# Designing a minibinder against a SANT/Myb domain from Hexamita inflata

Let's begin with a tyrosine. It sits on a helix of our target, a SANT/Myb domain from Hexamita inflata, offering a broad ring to pack against and a hydroxyl for hydrogen bonding. Our binder is a helical protein of 93 residues. Every structure and effect we will see is predicted, and none is measured.

Here is the target: MLQHVFIGFNLLAMFQPSYAKIVFHLDRMNSLIAEQLKENIALLQAIHEANHKIVELEFQHDRAQRVRWTAQEDALLRYSAGAFGSDLAKIQAVMVSKTKKQIYFRILYQNRQQAKAE

And here is the starting binder: SEVERVKERKFRNLRKNREIVELLEEISDEEGISKNKEIREEFADIKERVSVIRELLSKAESLEQLALVGFAISELARKIKAAAKKALAAIAS

This is the structural model for those sequences.
């Protein structure tokens, strides 16, 4: 069973060399993503330990459970908007999973929320 | 410093992302599937995002900012993986 499946996969790879090359890079991306996630988790843990303060203040879920916007995405939006100002194209290049429209309206939402808290 | 060490590691991870998308682009050119407008535009989009994220990374001065850029780098890696899957589908069709 396993050997039969393995032989089938090898025949595909030999028959289309570009297919095998892309599969190889998919495996590299999987490994790279896992490494990047582990590094980011370790970094967040180090920040938490060094800070001791309640992280909730920065990631508080006031209400309006925004299914499409995580606390991490909101924080990245604030940082990139601070760095790039009103350059939506650059902000959107950093916000990989968002459209310019989503970003525009989210900035307006965040600004209104910040104004209310002040 | 720890900030500079983490920053250098993020630059390396972003460079690995760029290298993979450039290899995928090269392979796609060899197979003629880069004539597919959607695939060609996606590779161009990813390369532009690498450049902008690198600009944001160069501005990072804190571990918190580096963690945020690291999230963007990981999200970009997922986008590259999706582009690779599209290229595989194009070859299979």

That tyrosine is the target's Tyr79. The binder's second and third helices meet the surface around it, while its first and third also lie along an earlier stretch of the target. In each trial, a script mutates the best binder so far, which we call the current lead.

## Trial 1: L66M+A77G

In the binder's third helix, Leu66 grazes the target's Leu43, and Ala77 packs against its Ile33. When L66M+A77G is introduced, predicted binding improves greatly, and this becomes the current lead.

Met66 now brushes the target's Asn40, and Gly77 only skims Ile33. Contacts along the binder's first helix rearrange, with Arg12 gaining a salt bridge to the target's Glu39. Such light touches hardly explain the gain, and we cannot credit either mutation alone.

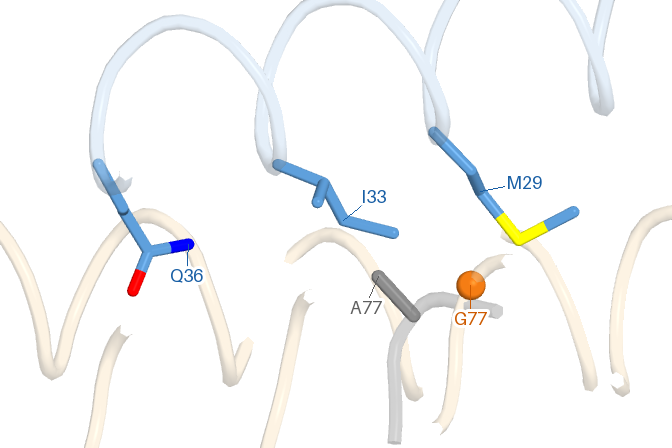
A77G near the target's Met29, Ile33 and Gln36, with the old side chain gray, the new one orange and target residues blue. Here and below, any dashes link polar atoms that lie close in one sampled model; some don't hold up in repeat predictions, and the text doesn't count them.

## Trial 2: N13R

Asn13, in the binder's first helix, packs on the target's Gln36 and hydrogen-bonds to its Glu39. The modelled interface with N13R is better than the current lead's, so we carry it forward.

Arg13 finds no lasting partner. The pose shifts, the salt bridge from Arg12 goes, and the binder's Glu75 settles against the target's Val96. Perhaps the first helix's contacts are dispensable, though the arginine's own contribution is unclear.

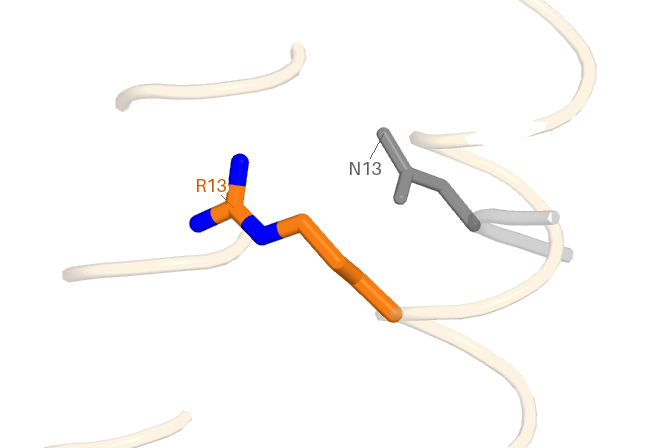
N13R, with the old binder overlaid on the new pose and no target residue near enough to draw.

## Trial 3: E55A+L68M

The binder's Glu55, in the second helix, rests on the target's Phe84 and forms a salt bridge with its Lys90. Leu68, in the third, packs on the target's Ala75, Leu76 and Tyr79. E55A+L68M likely makes a far poorer binder, and we drop it.

No reliable pose emerges. Alanine cannot make the salt bridge, and methionine is more flexible than leucine, so either could be responsible.

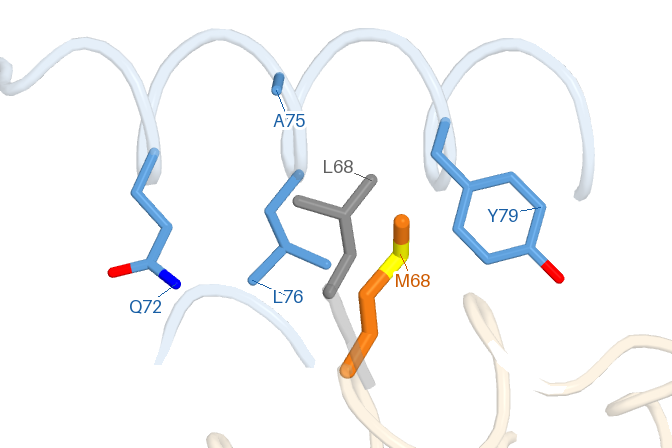
L68M placed on the earlier pose, beside the target's Ala75, Leu76 and Tyr79.

## Trial 4: L56I

Leu56, in the binder's second helix, nestles among the target's Tyr79, Ser80, Phe84 and Val94, and its backbone hydrogen-bonds to Tyr79. In the L56I variant, the predicted hold is weaker, so leucine stays.

Isoleucine keeps these partners and adds the target's Ala83, but the pose shifts and the binder's Leu68 leaves Tyr79. Branching closer to the backbone may fit this hollow less well.

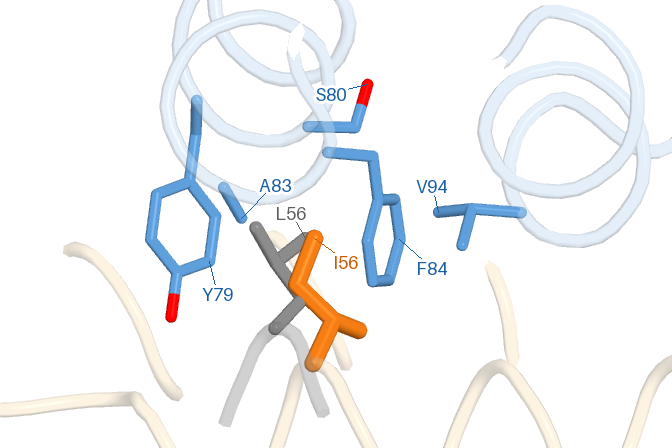
L56I among the target's Tyr79, Ser80, Ala83, Phe84 and Val94.

## Trial 5: E75I

Glu75, in the binder's third helix, lies against the target's loop residue Val96. With E75I, we expect binding to decrease, and the current lead stands.

Isoleucine still packs on Val96, a natural hydrophobic pairing. But the pose moves, and the binder's Lys59 loses its hydrogen bond to the backbone of the target's Ala83. New polar contacts from the first helix apparently do not compensate.

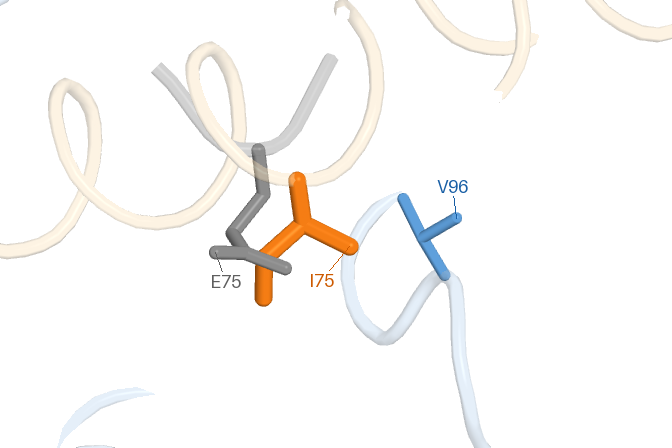
E75I beside the target's Val96.

## Trial 6: V69L+F71M

In the binder's third helix, Val69 just reaches the target's Tyr79, while Phe71 covers its Gln72, Glu73 and Leu76. Introducing V69L+F71M sharply weakens predicted binding, and neither is kept.

Met71 retains those partners, and Leu69 now packs on Tyr79. However, the binder's Ala60 loses its backbone hydrogen bond to that tyrosine, Leu68 loses its packing there, and Lys59 lets go of the target's Ala83. The binder's Glu75 also approaches the like-charged target Glu73. Crowding around the tyrosine is plausible, but the two mutations are not separated.

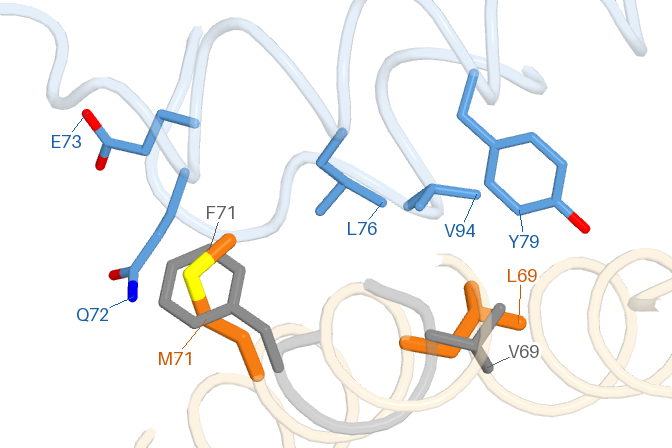
V69L+F71M with the target's Gln72, Glu73, Leu76, Tyr79 and Val94.

## Trial 7: R49M

Arg49, in the binder's second helix, hydrogen-bonds to the backbone of the target's Gln92 and Ala93, and packs on Ala93. The modelled interface with R49M is far worse, so we keep arginine.

The variant has no dependable pose. Methionine offers a long side chain but no hydrogen-bond donors, which suggests that those backbone bonds anchor the binder near the end of this target helix.

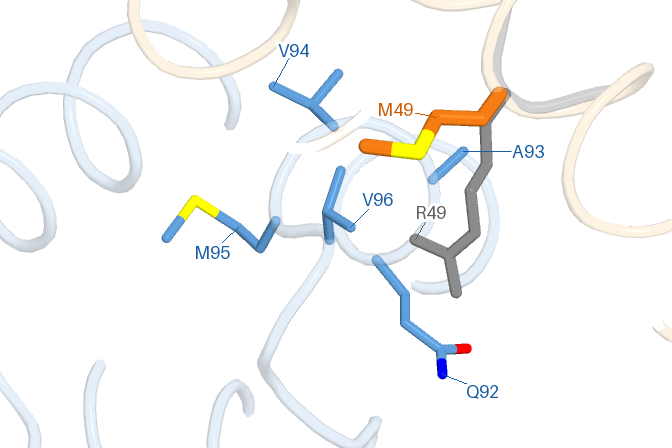
R49M placed on the earlier pose, near the target's Gln92, Ala93 and Val94.

## Trial 8: F71L+E75M

We return to the binder's Phe71, on the target's Gln72, Glu73 and Leu76, and to Glu75, on its Val96. F71L+E75M likely gives a poorer binder, and we set it aside.

Met75 keeps Val96, but Leu71 reaches only Gln72. As the pose shifts, the binder's Lys59 and Leu68 lose the target's Ala83 and Tyr79, respectively. Either losing the ring or replacing the glutamate could contribute.

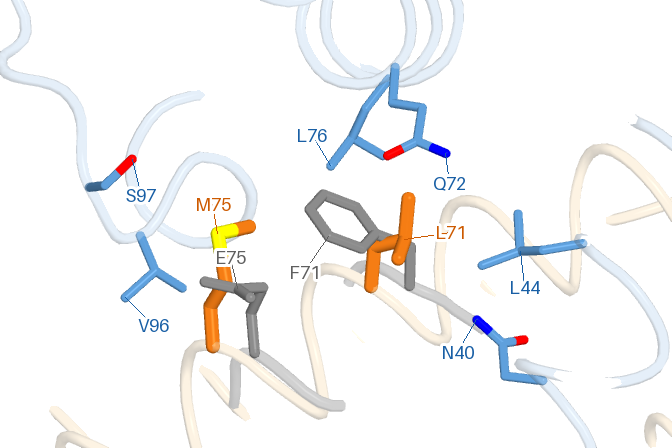
F71L+E75M with the target's Gln72, Leu76 and Val96.

## Trial 9: E55Q

Now the binder's Glu55, partner of the target's Phe84 and Lys90, changes alone. In the E55Q variant, the predicted hold is much weaker, and the current lead remains.

Glutamine still packs on Phe84 and hydrogen-bonds to Lys90, in a shifted pose. Its shape is nearly that of glutamate, so this is our cleanest hint that the negative charge itself matters.

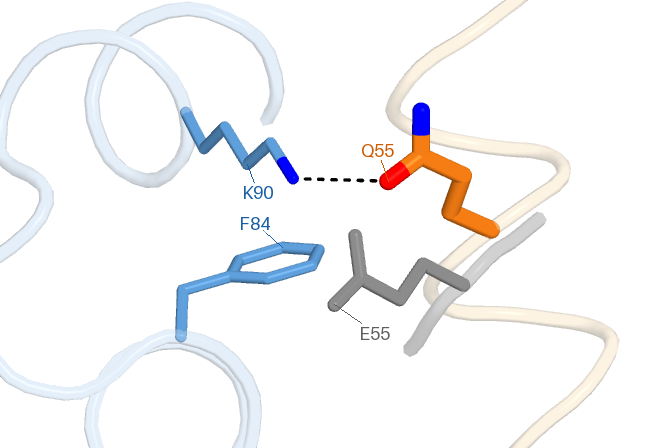
E55Q facing the target's Phe84 and Lys90.

## Trial 10: E55G+L68Y

Again we replace the binder's Glu55, which meets the target's Phe84 and Lys90, along with Leu68, which meets its Ala75, Leu76 and Tyr79. With E55G+L68Y, binding is expected to fall steeply, so both are discarded.

Tyr68 keeps leucine's partners, while Gly55 holds nothing. The pose shifts, and the binder's Lys59 loses the target's Ala83. The missing charge could suffice to explain this, so we learn little about tyrosine here.

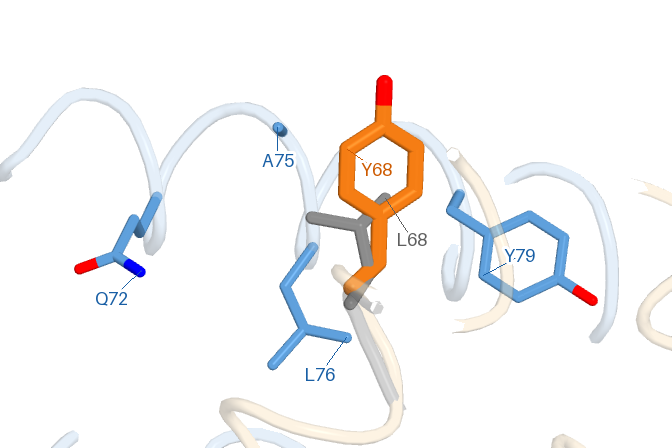
L68Y beside the target's Ala75, Leu76 and Tyr79.

## Trial 11: Q65H

Gln65, early in the binder's third helix, packs against the target's Tyr79. When Q65H is introduced, predicted binding weakens, and glutamine stays.

Histidine also packs on Tyr79, though the pose shifts. A rigid ring may adapt less easily than glutamine, but the contacts show no clear cause.

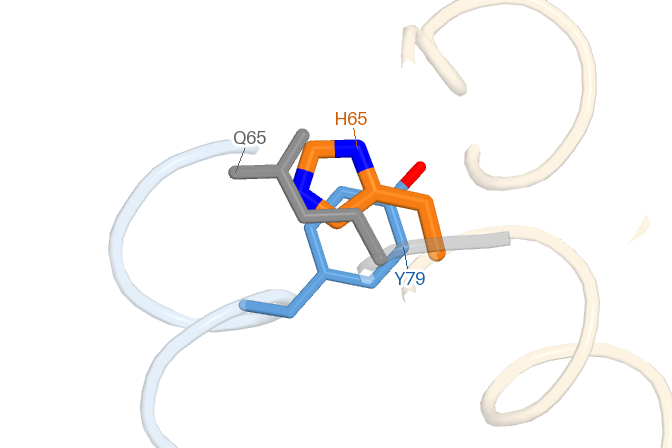
Q65H against the target's Tyr79.

## Trial 12: L56S+L76F

The binder's Leu56 sits among the target's Tyr79, Ser80, Phe84 and Val94, while the binder's Leu76, in the third helix, lightly touches the target's Val96. The computed interface with L56S+L76F is much worse, and we move on without it.

No trustworthy pose is found. Small, polar serine would probably leave the hydrophobic hollow unfilled, although the added bulk of phenylalanine may share the blame.

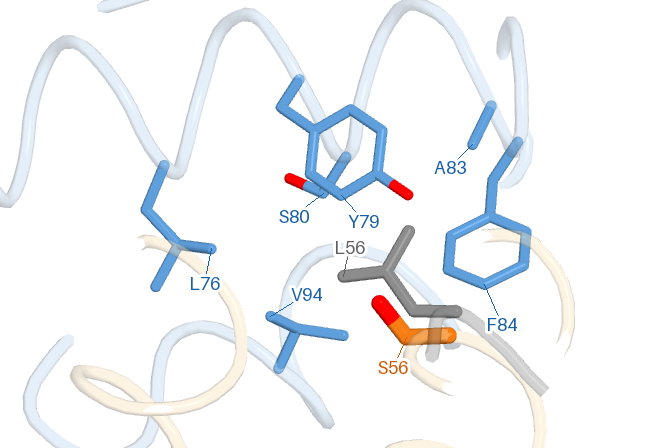
L56S placed on the earlier pose, among the target's Tyr79, Ser80, Phe84 and Val94.

## Trial 13: Q65L+L68F

The binder's Gln65 and Leu68 both touch the target's Tyr79, and Leu68 also meets its Ala75 and Leu76. Q65L+L68F likely yields a poorer binder, so the current lead holds.

The binder adopts a different pose, in which neither new residue makes lasting contact. Together, they may no longer fit around the tyrosine.

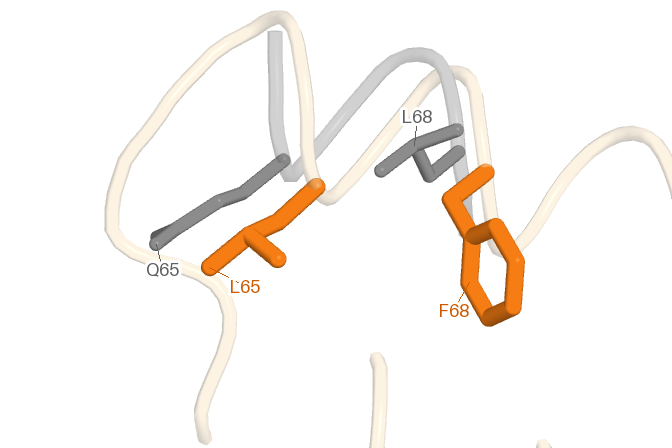
Q65L+L68F, with no target residue near enough to draw.

## Trial 14: Q65W

This time the binder's Gln65, on the target's Tyr79, becomes tryptophan. The variant's predicted hold is weaker, and we do not keep it.

Trp65 packs on Tyr79, but in the shifted pose the binder's Arg49 loses its hydrogen bond to the target's Ala93, and Phe71 leaves the target's Glu73. As with histidine, a ring here seems to disturb how the binder sits.

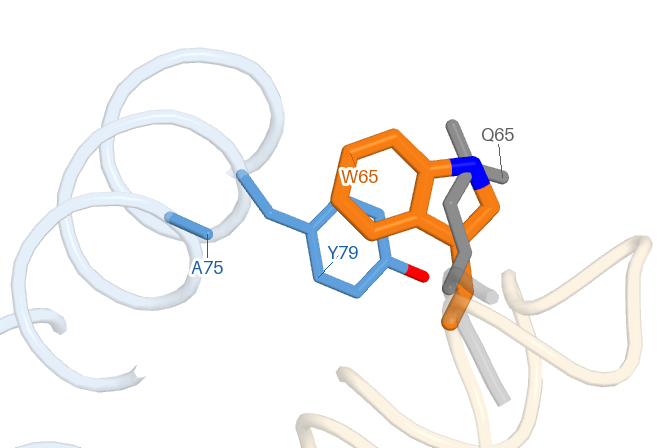
Q65W near the target's Ala75 and Tyr79.

## Trial 15: F71H

The binder's Phe71, over the target's Gln72, Glu73 and Leu76, now changes alone. With F71H, binding is expected to stay about level, and the current lead is retained.

Histidine packs only on Gln72 but also hydrogen-bonds to it, while the binder's Leu68 loses the target's Tyr79. The new bond may offset the lost packing.

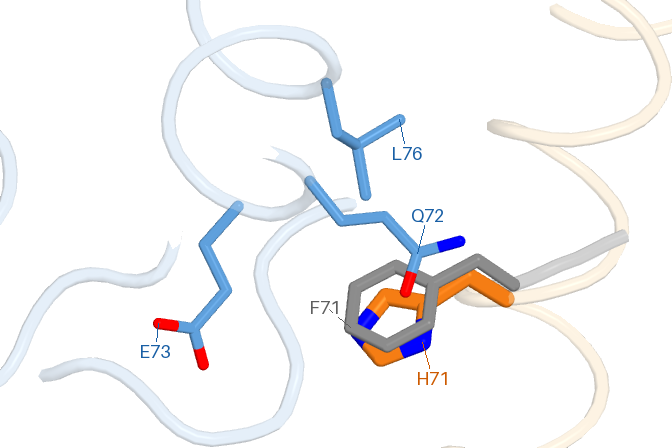
F71H with the target's Gln72, Glu73 and Leu76.

## Trial 16: L23R

Leu23, in the binder's first helix, began against the target's His25 but has no lasting contact in the current lead. When L23R is introduced, predicted binding improves, and we keep it.

Arginine makes no lasting contact either, so the interface does not explain the gain. A charged residue may simply suit this position better.

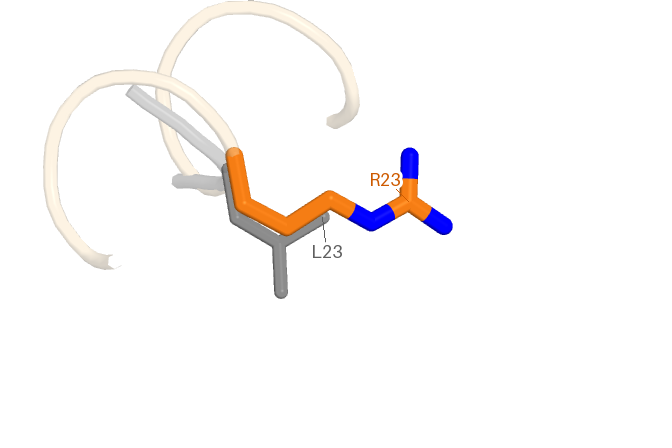
L23R, with no target residue near enough to draw.

## What this target wants

The best design carries N13R+L23R+L66M+A77G. Its pose is confidently modelled, and it is predicted to bind far better than the start.

Here is its sequence: SEVERVKERKFRRLRKNREIVERLEEISDEEGISKNKEIREEFADIKERVSVIRELLSKAESLEQMALVGFAISELGRKIKAAAKKALAAIAS

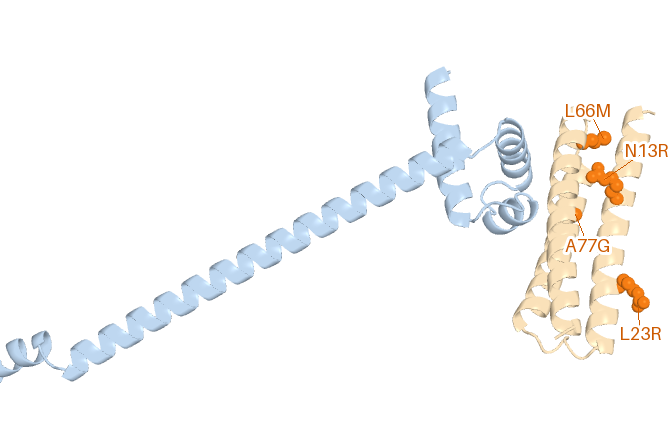
The final complex, with the target pale blue, the binder pale orange and side chains that differ from the start as orange spheres.

None of the retained mutations sits in the final interface. That interface spans the target's Gln72 to Val96, and the starting contacts with the earlier stretch are gone.

The predictions favor a binder with arginine at 49 for the backbone of the target's Gln92 and Ala93, glutamate at 55 for its Lys90, and leucine at 56 for the hollow between its Tyr79, Phe84 and Val94. Around Tyr79, they favor keeping the binder's Gln65 and Ala60's backbone hydrogen bond, and probably Leu68, which is never changed alone. Binder position 71 accepts phenylalanine or histidine, and position 75 prefers glutamate to isoleucine.

They argue against removing the charge at 55 or the hydrogen-bond donors at 49, placing rings at 65, or loosening the binder's Lys59 from the target's Ala83. Above all, they suggest that a new contact is worth little if it unseats the ones already there.